The surface covered by this minibinder lay on a response regulator from Dyella, possibly a single domain of the protein. A leucine-rich strand ran between two helices, forming a largely nonpolar patch with acidic side chains around its rim. All structures and binding effects described here were computed, not measured.

Target sequence: MNRADVHALNIMAVPSIPLSCALVLEDDLPVAADLCDAIESEGLLTLLVSVNDSSGAVSLIRQDHLLAVAVVDISHPRSTTYAMMDLLRAEGVPTVCVSTDPSISLSGPYASLPLFTKPLDFCGLQRIMRDIAVKRGHEAALGGARSCG

Starting binder, 63 residues: SKEELVKAFKKNFEDLKEYYLEYIEELKKSGGSKEEFEKAFEAYEKRAENALIIFEELLKALS

Modelled complex:
Amino acid sequence: MNRADVHALNIMAVPSIPLSCALVLEDDLPVAADLCDAIESEGLLTLLVSVNDSSGAVSLIRQDHLLAVAVVDISHPRSTTYAMMDLLRAEGVPTVCVSTDPSISLSGPYASLPLFTKPLDFCGLQRIMRDIAVKRGHEAALGGARSCG
Amino acid sequence: SKEELVKAFKKNFEDLKEYYLEYIEELKKSGGSKEEFEKAFEAYEKRAENALIIFEELLKALS
Repeated sequence: MNRADVHALNIMAVPSIPLSCALVLEDDLPVAADLCDAIESEGLLTLLVSVNDSSGAVSLIRQDHLLAVAVVDISHPRSTTYAMMDLLRAEGVPTVCVSTDPSISLSGPYASLPLFTKPLDFCGLQRIMRDIAVKRGHEAALGGARSCG
Repeated sequence: SKEELVKAFKKNFEDLKEYYLEYIEELKKSGGSKEEFEKAFEAYEKRAENALIIFEELLKALS
């Protein structure tokens, strides 16, 4: 979907409560907490979901207009990880990947996704989250705050 | 549907609680500091509050 198609879809978007939510798929709780904190500082709400139990995640991803973005840990990918990435792509949810493996590269349908290797560059991540929040428009109404330092 | 949404969030709350409790048990075994336990609880509490806010807003939208 090109940018023009996205703009046309946004103009015709279903009227719903404008939620600016990020789905976080991360099993390492300290890492998940740091990710969620960085995302929330940009005014997005976070939903933390275990990568090992995807049934709840499927329902949330399919909820129309709920998710502004997803952050997926691909350090130790499993069949559920790839299934979730496929679903996020099919539902048009912008996705950002994180990994402990600095040699990892994304290919195929995922080649264009942002990838951050650990230790995380939270300023870069937060910049992406801010851009998404601004695009949703609702973030400014919720009084979100920025921090890059 | 509303019923599917309720089920998804109930599952999410149960999983989050279980994940937190498992992490706490690991901290006990490894000799975690008071600060580490406090940070784990604060992280859990904040995640649960965010999930509740989102759930409540979606229920309003569906009613």

The binder laid two helices across this patch. From helix 1, Phe9 rested on the target's Leu47 and Leu60, and Asn12 hydrogen-bonded to the backbone of Leu48. From helix 2, Lys46 and Arg47 formed salt bridges with the target's Asp37 and Glu40, while Ile54 covered Cys21, Leu45 and Leu47. Each step made one or two swaps in the current lead, the best design up to that point, and was judged against it.

The first step, R47F in helix 2, was computed to be strongly favorable. Arg47 had lain against the target's Cys36 and Leu48 while pairing with Asp37 and Glu40. Phenylalanine gave up the salt bridges, kept the other contacts, and added Leu29, Ala32 and Ala33. Covering this nonpolar hollow was apparently worth more than the charge pairs at its edge, and the variant became the current lead.

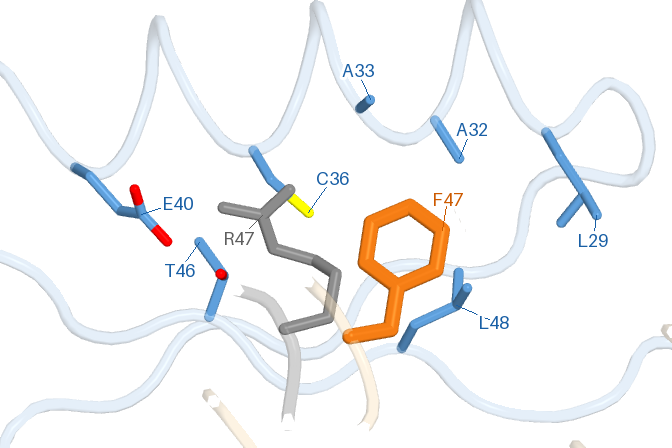
R47F, with the old side chain in gray, the new one in orange and target residues in blue, including Leu29, Ala32, Ala33, Cys36 and Leu48. Only one of the repeated predictions is pictured each time, with dashes for its possible hydrogen bonds; a bond that most other predictions lack is treated as absent in the text.

D15W, in helix 1, was also computed to be favorable. Asp15 had sat close to the like charge of the target's Asp53. Tryptophan spread instead over Leu48, Val49 and Ser50, and the binder shifted, with its Lys11 gaining a hydrogen bond to the target's Ser55. Relief of repulsion and added burial may both have helped. Trp15 joined Phe47 in the current lead.

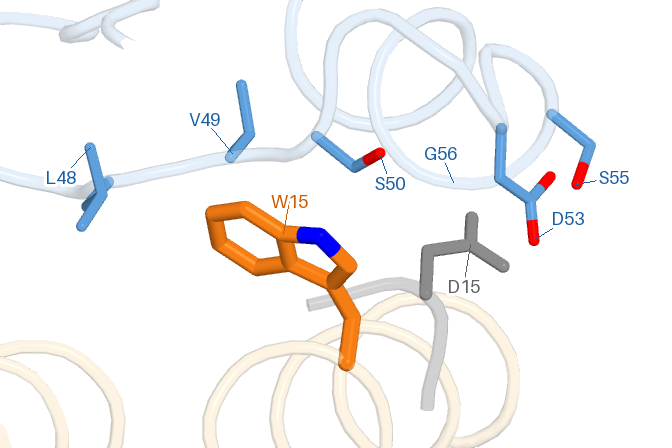
D15W beside the target's Leu48, Val49, Ser50 and Asp53.

For F47Q the computed effect was unfavorable. Glutamine hydrogen-bonded to the target's Thr46 and the Leu48 backbone, but in a shifted pose it left Leu29, Ala32, Ala33 and Cys36 uncovered. Polar bonds seemed a poor exchange for the ring, so Phe47 stayed.

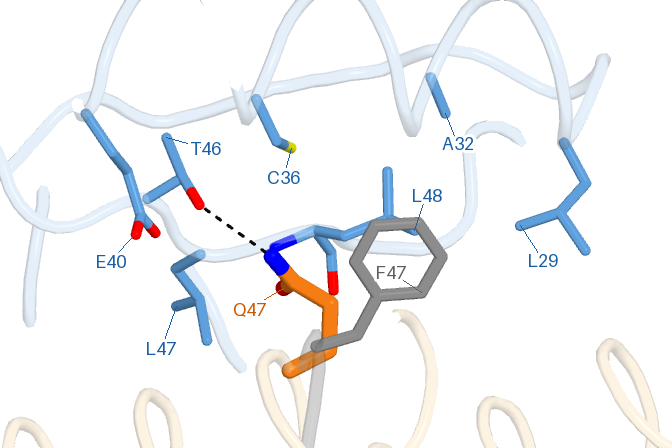
F47Q among the target's Leu29, Ala32, Cys36, Thr46 and Leu48.

Made together, F9V and A40L were computed to be highly unfavorable. In helix 1, Phe9 had leaned on the target's Leu47 and Leu60, whereas valine only grazed Leu60. In helix 2, Ala40 had just brushed the target's Leu29, and leucine reached both Leu29 and Pro30. The lost aromatic contact was a plausible cost, though the two swaps could not be separated. Neither was kept.

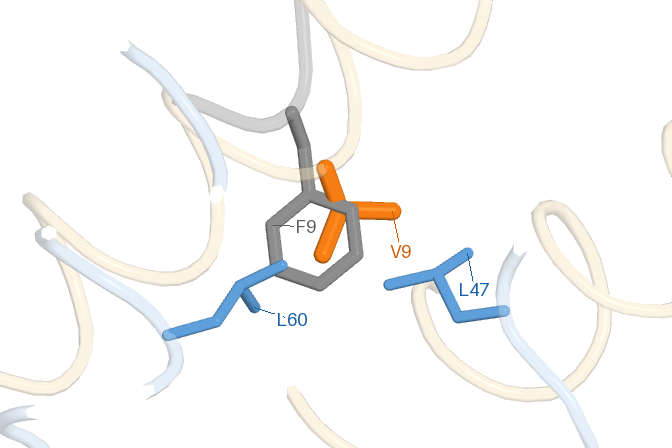
F9V next to the target's Leu47 and Leu60.

The next step, L16F in helix 1, was computed to be very unfavorable. Phenylalanine kept leucine's contact with the target's Leu48 and added Leu29, but the binder moved. Its Trp15 lost Leu48, and its Tyr19 traded backbone hydrogen bonds at Glu26 and Leu29 for one at Asp27. The larger ring may have displaced its neighbors, and Leu16 remained.

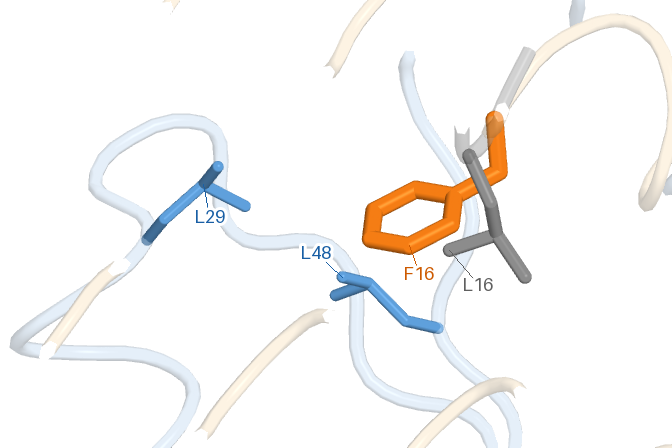
L16F against the target's Leu29 and Leu48.

Pairing W15H with I54V gave a sharply unfavorable computed result. Histidine hydrogen-bonded to the target's Asp53 and still touched Ser50, but lacked tryptophan's reach to Leu48 and Val49. Valine held Leu45 and Leu47 while losing Leu19 and Cys21, and the pose changed. Each swap reduced nonpolar coverage, so either might have been responsible, and both were dropped.

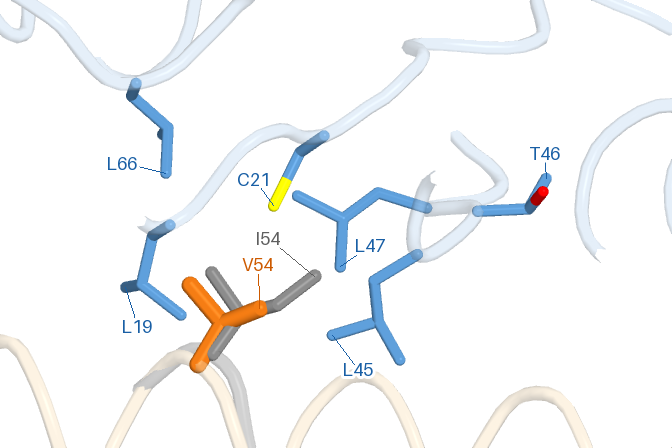
I54V with the target's Leu19, Cys21, Leu45 and Leu47.

N50E, in helix 2, was computed to be severely unfavorable. Asn50 had hydrogen-bonded to the target's Glu40 and to Thr46, including its backbone. The variant could not be placed on the target with confidence. Glutamate cannot donate hydrogen bonds as an amide does and would bring negative charge near Glu40, which may explain the result. Asn50 was retained.

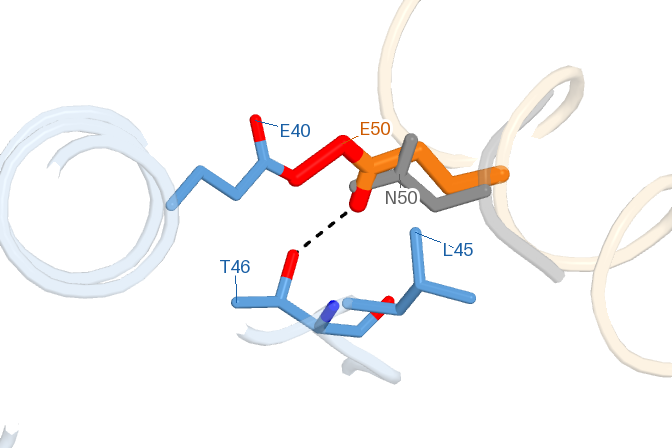
N50E near the target's Glu40, Leu45 and Thr46.

Back in helix 1, K11H was computed to be markedly unfavorable. Lysine had formed a salt bridge with the target's Asp53 and a hydrogen bond with Ser55. Histidine hydrogen-bonded to Asp53 and touched Gly56, but being shorter and mostly uncharged, it probably made a weaker partner for the carboxylate. The current lead kept its lysine.

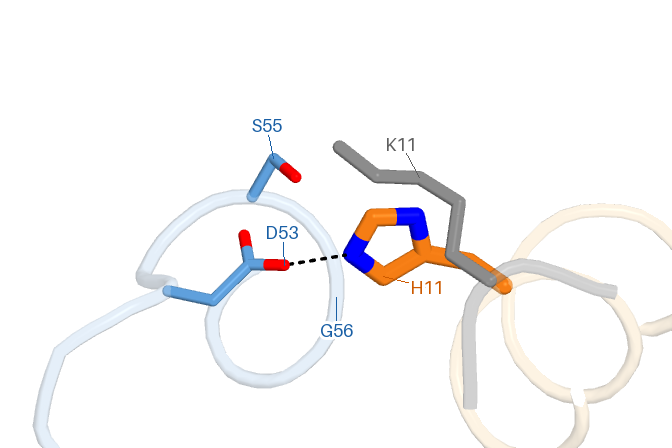
K11H alongside the target's Asp53, Ser55 and Gly56.

A large unfavorable effect was computed for W15S. Serine hydrogen-bonded to the target's Asp53 but gave up Leu48, Val49 and Ser50, and as the binder shifted, its Phe47 lost the target's Leu29. This suggested that tryptophan, which stayed, offered useful surface beyond merely removing a negative charge.

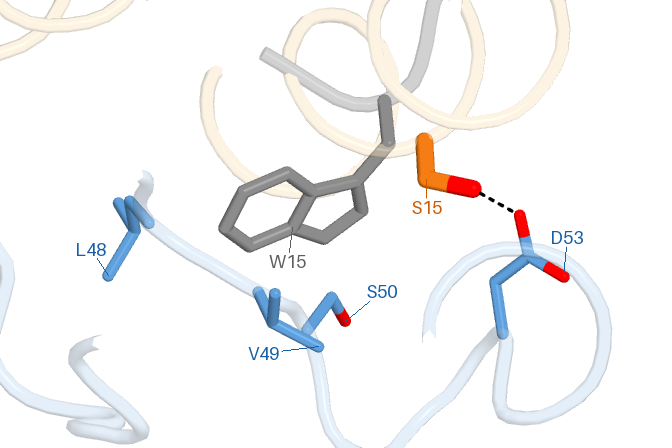
W15S by the target's Leu48, Val49, Ser50 and Asp53.

E57R, near the end of helix 2, was computed to be strongly unfavorable and was discarded. Glutamate and arginine both lay against the target's Leu19, so the contacts did not explain the difference.

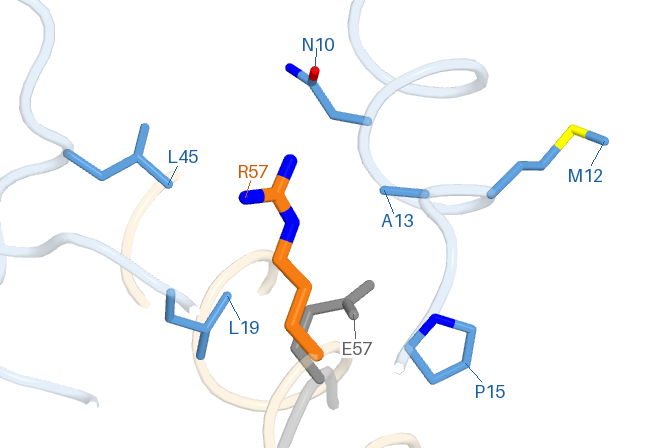
E57R with the target's Met12, Pro15, Leu19 and Leu45.

The double swap F47I and L58Y was computed to be unfavorable. Isoleucine touched only the target's Leu48, abandoning Leu29, Ala32, Ala33 and Cys36, while tyrosine met Leu66 just as leucine had. The contacts pointed toward position 47, where a short branched chain may not span the hollow, but neither swap was tested alone. The current lead was unchanged.

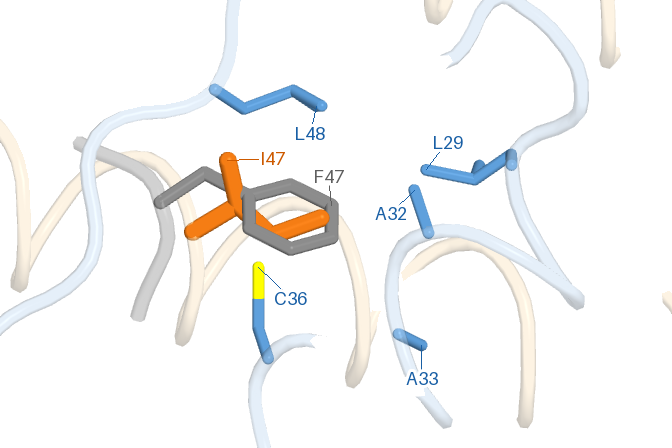
F47I facing the target's Leu29, Ala32, Ala33, Cys36 and Leu48.

Shortening a side chain with E57D was computed to be highly unfavorable. Glu57 had rested on the target's Leu19, and with aspartate the predicted binding mode became uncertain. Aspartate has less hydrocarbon to offer a leucine and suits helices less well, but these were only possible reasons. The swap was set aside.

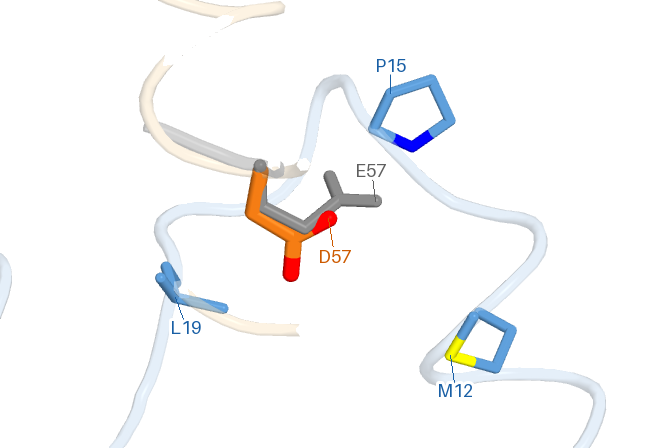
E57D laid onto the earlier design's pose, near the target's Met12, Pro15 and Leu19.

With Y23A, in helix 1, the computed outcome was very unfavorable. Tyr23 had covered the target's Leu29 and Pro30, and no reliable arrangement emerged without it. A methyl group presumably could not replace a ring stacked against proline, so the tyrosine stayed.

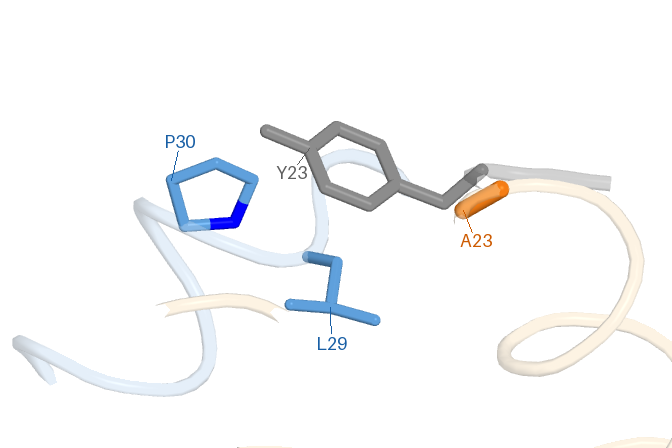
Y23A laid onto the earlier design's pose, beside the target's Leu29 and Pro30.

A8Q combined with F47M was computed to be severely unfavorable. In helix 1, Ala8 had fitted against the target's Gly56, while Phe47 had filled the hollow beside Leu48. The variant's placement was too uncertain to read new contacts. Crowding at the glycine or loss of the rigid ring could have been the cause, and neither swap went forward.

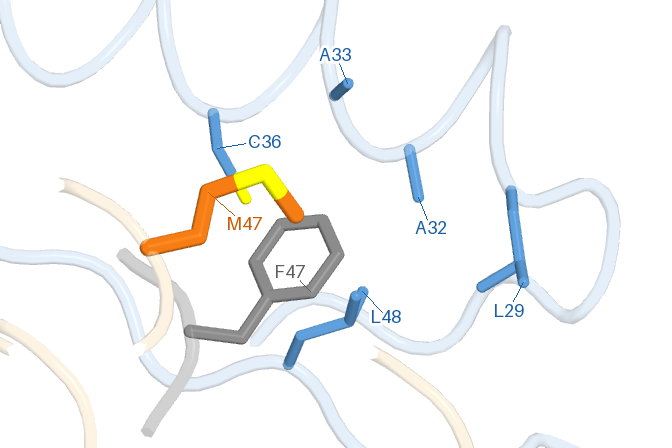
F47M with the target's Leu29, Ala32, Ala33, Cys36 and Leu48.

N50Y, too, was computed to be strongly unfavorable. Asparagine's hydrogen bonds to the target's Glu40 and Thr46 gave way to a complex that could not be modelled dependably. Since neutral tyrosine fared poorly as glutamate had, the site seemed to call for the size and bonding pattern of the small amide, which was kept.

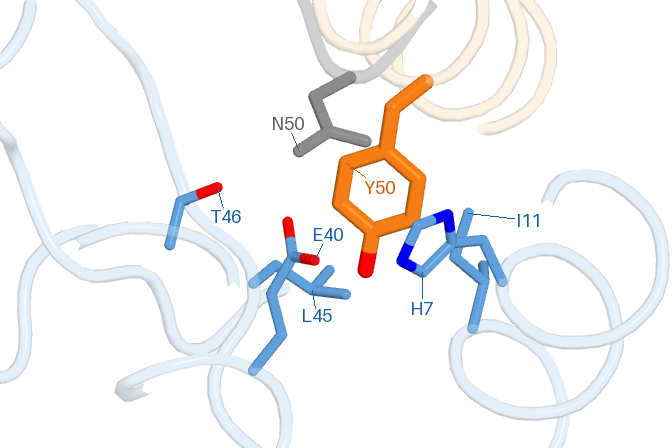
N50Y near the target's Glu40, Leu45 and Thr46.

Enlarging a ring through Y23W was computed to be markedly unfavorable. Where tyrosine had lain on the target's Leu29 and Pro30, tryptophan yielded no trustworthy placement. Together with the alanine result, this implied that shape mattered here more than bulk alone. Tyr23 remained.

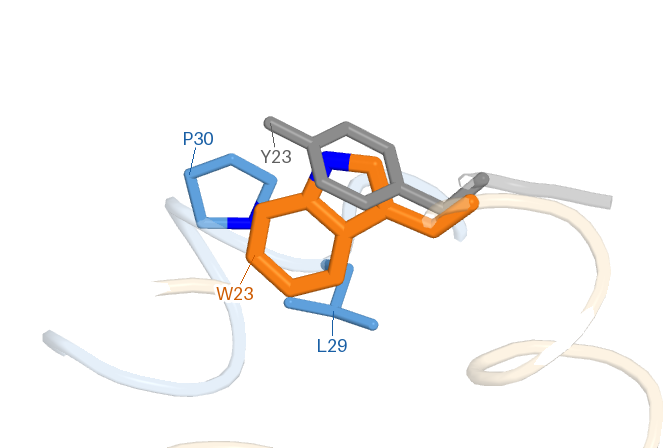
Y23W laid onto the earlier design's pose, next to the target's Leu29 and Pro30.

The step joining Y19N and E57I was computed to be favorable. In helix 1, Tyr19 had hydrogen-bonded to the target's backbone at Glu26 and Leu29 and touched Asp27, Leu29 and Leu48. Asparagine bonded only to the Asp27 backbone, but the binder's Trp15 now reached Asp27 and its Tyr20 reached Leu29. In helix 2, isoleucine kept glutamate's contact with the target's Leu19 and added Leu66, a sensible match between nonpolar groups. The gain could not be assigned to either swap alone, and both entered the current lead.

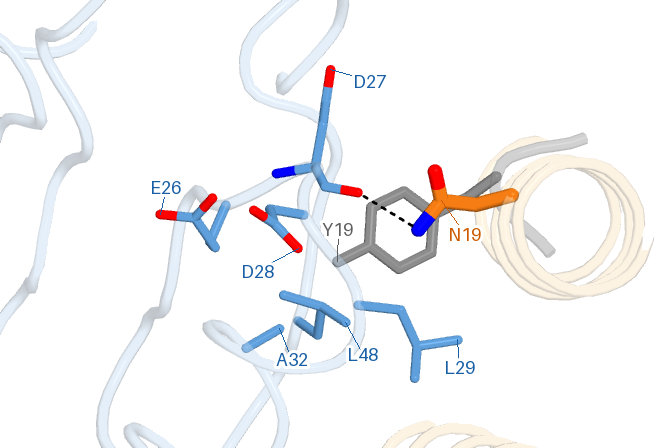
Y19N among the target's Glu26, Asp27, Leu29 and Leu48.

K46R with F47W was computed to be unfavorable. Arginine preserved lysine's salt bridge to the target's Glu40, and tryptophan touched the same residues as phenylalanine: Leu29, Ala32, Ala33, Cys36 and Leu48. The contacts offered no clear reason for the decline, and both swaps were left out.

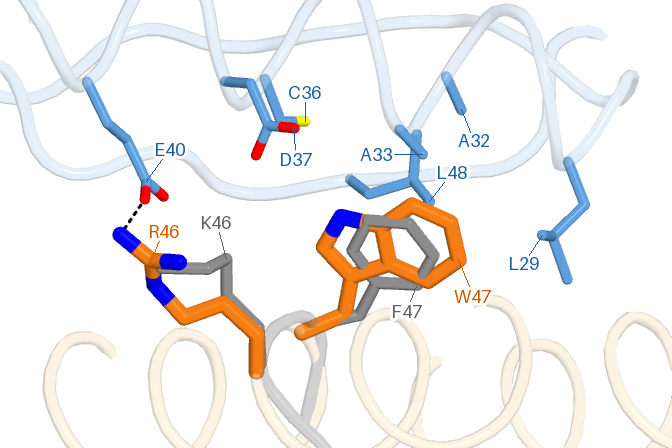
F47W and K46R with the target's Leu29, Ala32, Ala33, Cys36, Glu40 and Leu48.

For A40K, the computed effect was large and unfavorable. Ala40 had only skimmed the target's Leu29, and the lysine variant had no well-defined place on the target. The earlier variant carrying leucine here had also fared poorly, so this position may have had little room for a long side chain. Alanine stayed.

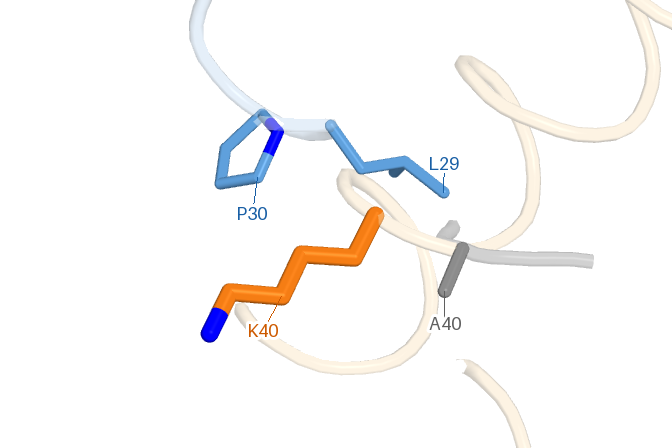
A40K laid onto the earlier design's pose, by the target's Leu29 and Pro30.

The best design overall carried R47F, D15W, Y19N and E57I. Its predicted binding was far more favorable than that of the starting design, and its interface was modelled with confidence.

Final binder: SKEELVKAFKKNFEWLKENYLEYIEELKKSGGSKEEFEKAFEAYEKFAENALIIFEILLKALS

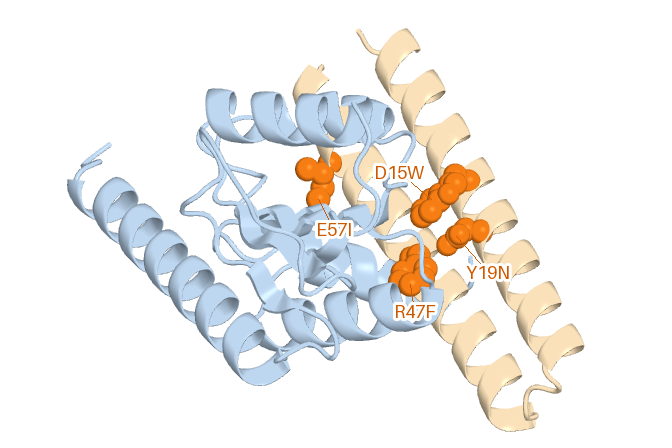
The whole final complex, with the target in pale blue, the binder in pale orange and the side chains that differ from the start as orange spheres.

The predictions favored a binder that covered this target's nonpolar patch with well-fitted rings: Phe47 in the hollow formed by the target's Leu29, Ala32, Ala33, Cys36 and Leu48, Trp15 along Leu48 to Ser50, and Tyr23 over Leu29 and Pro30. The binder's Phe9, Leu16, Ile54 and Ile57 extended that cover, the last favored only in company with Asn19. The preferred polar contacts were specific, with Asn50 bonding to the target's Glu40 and Thr46 and Lys11 pairing with Asp53. Asn12 on the Leu48 backbone and Lys46 at Glu40 persisted from the start.

The predictions argued against acidic side chains near the target's Asp53 or Glu40, small or polar replacements for the main rings, and arginine or aspartate at binder position 57. Extra bulk was disfavored at positions 16, 23, 40 and 50, and a new hydrogen bond did not appear to repay the loss of broad nonpolar contact.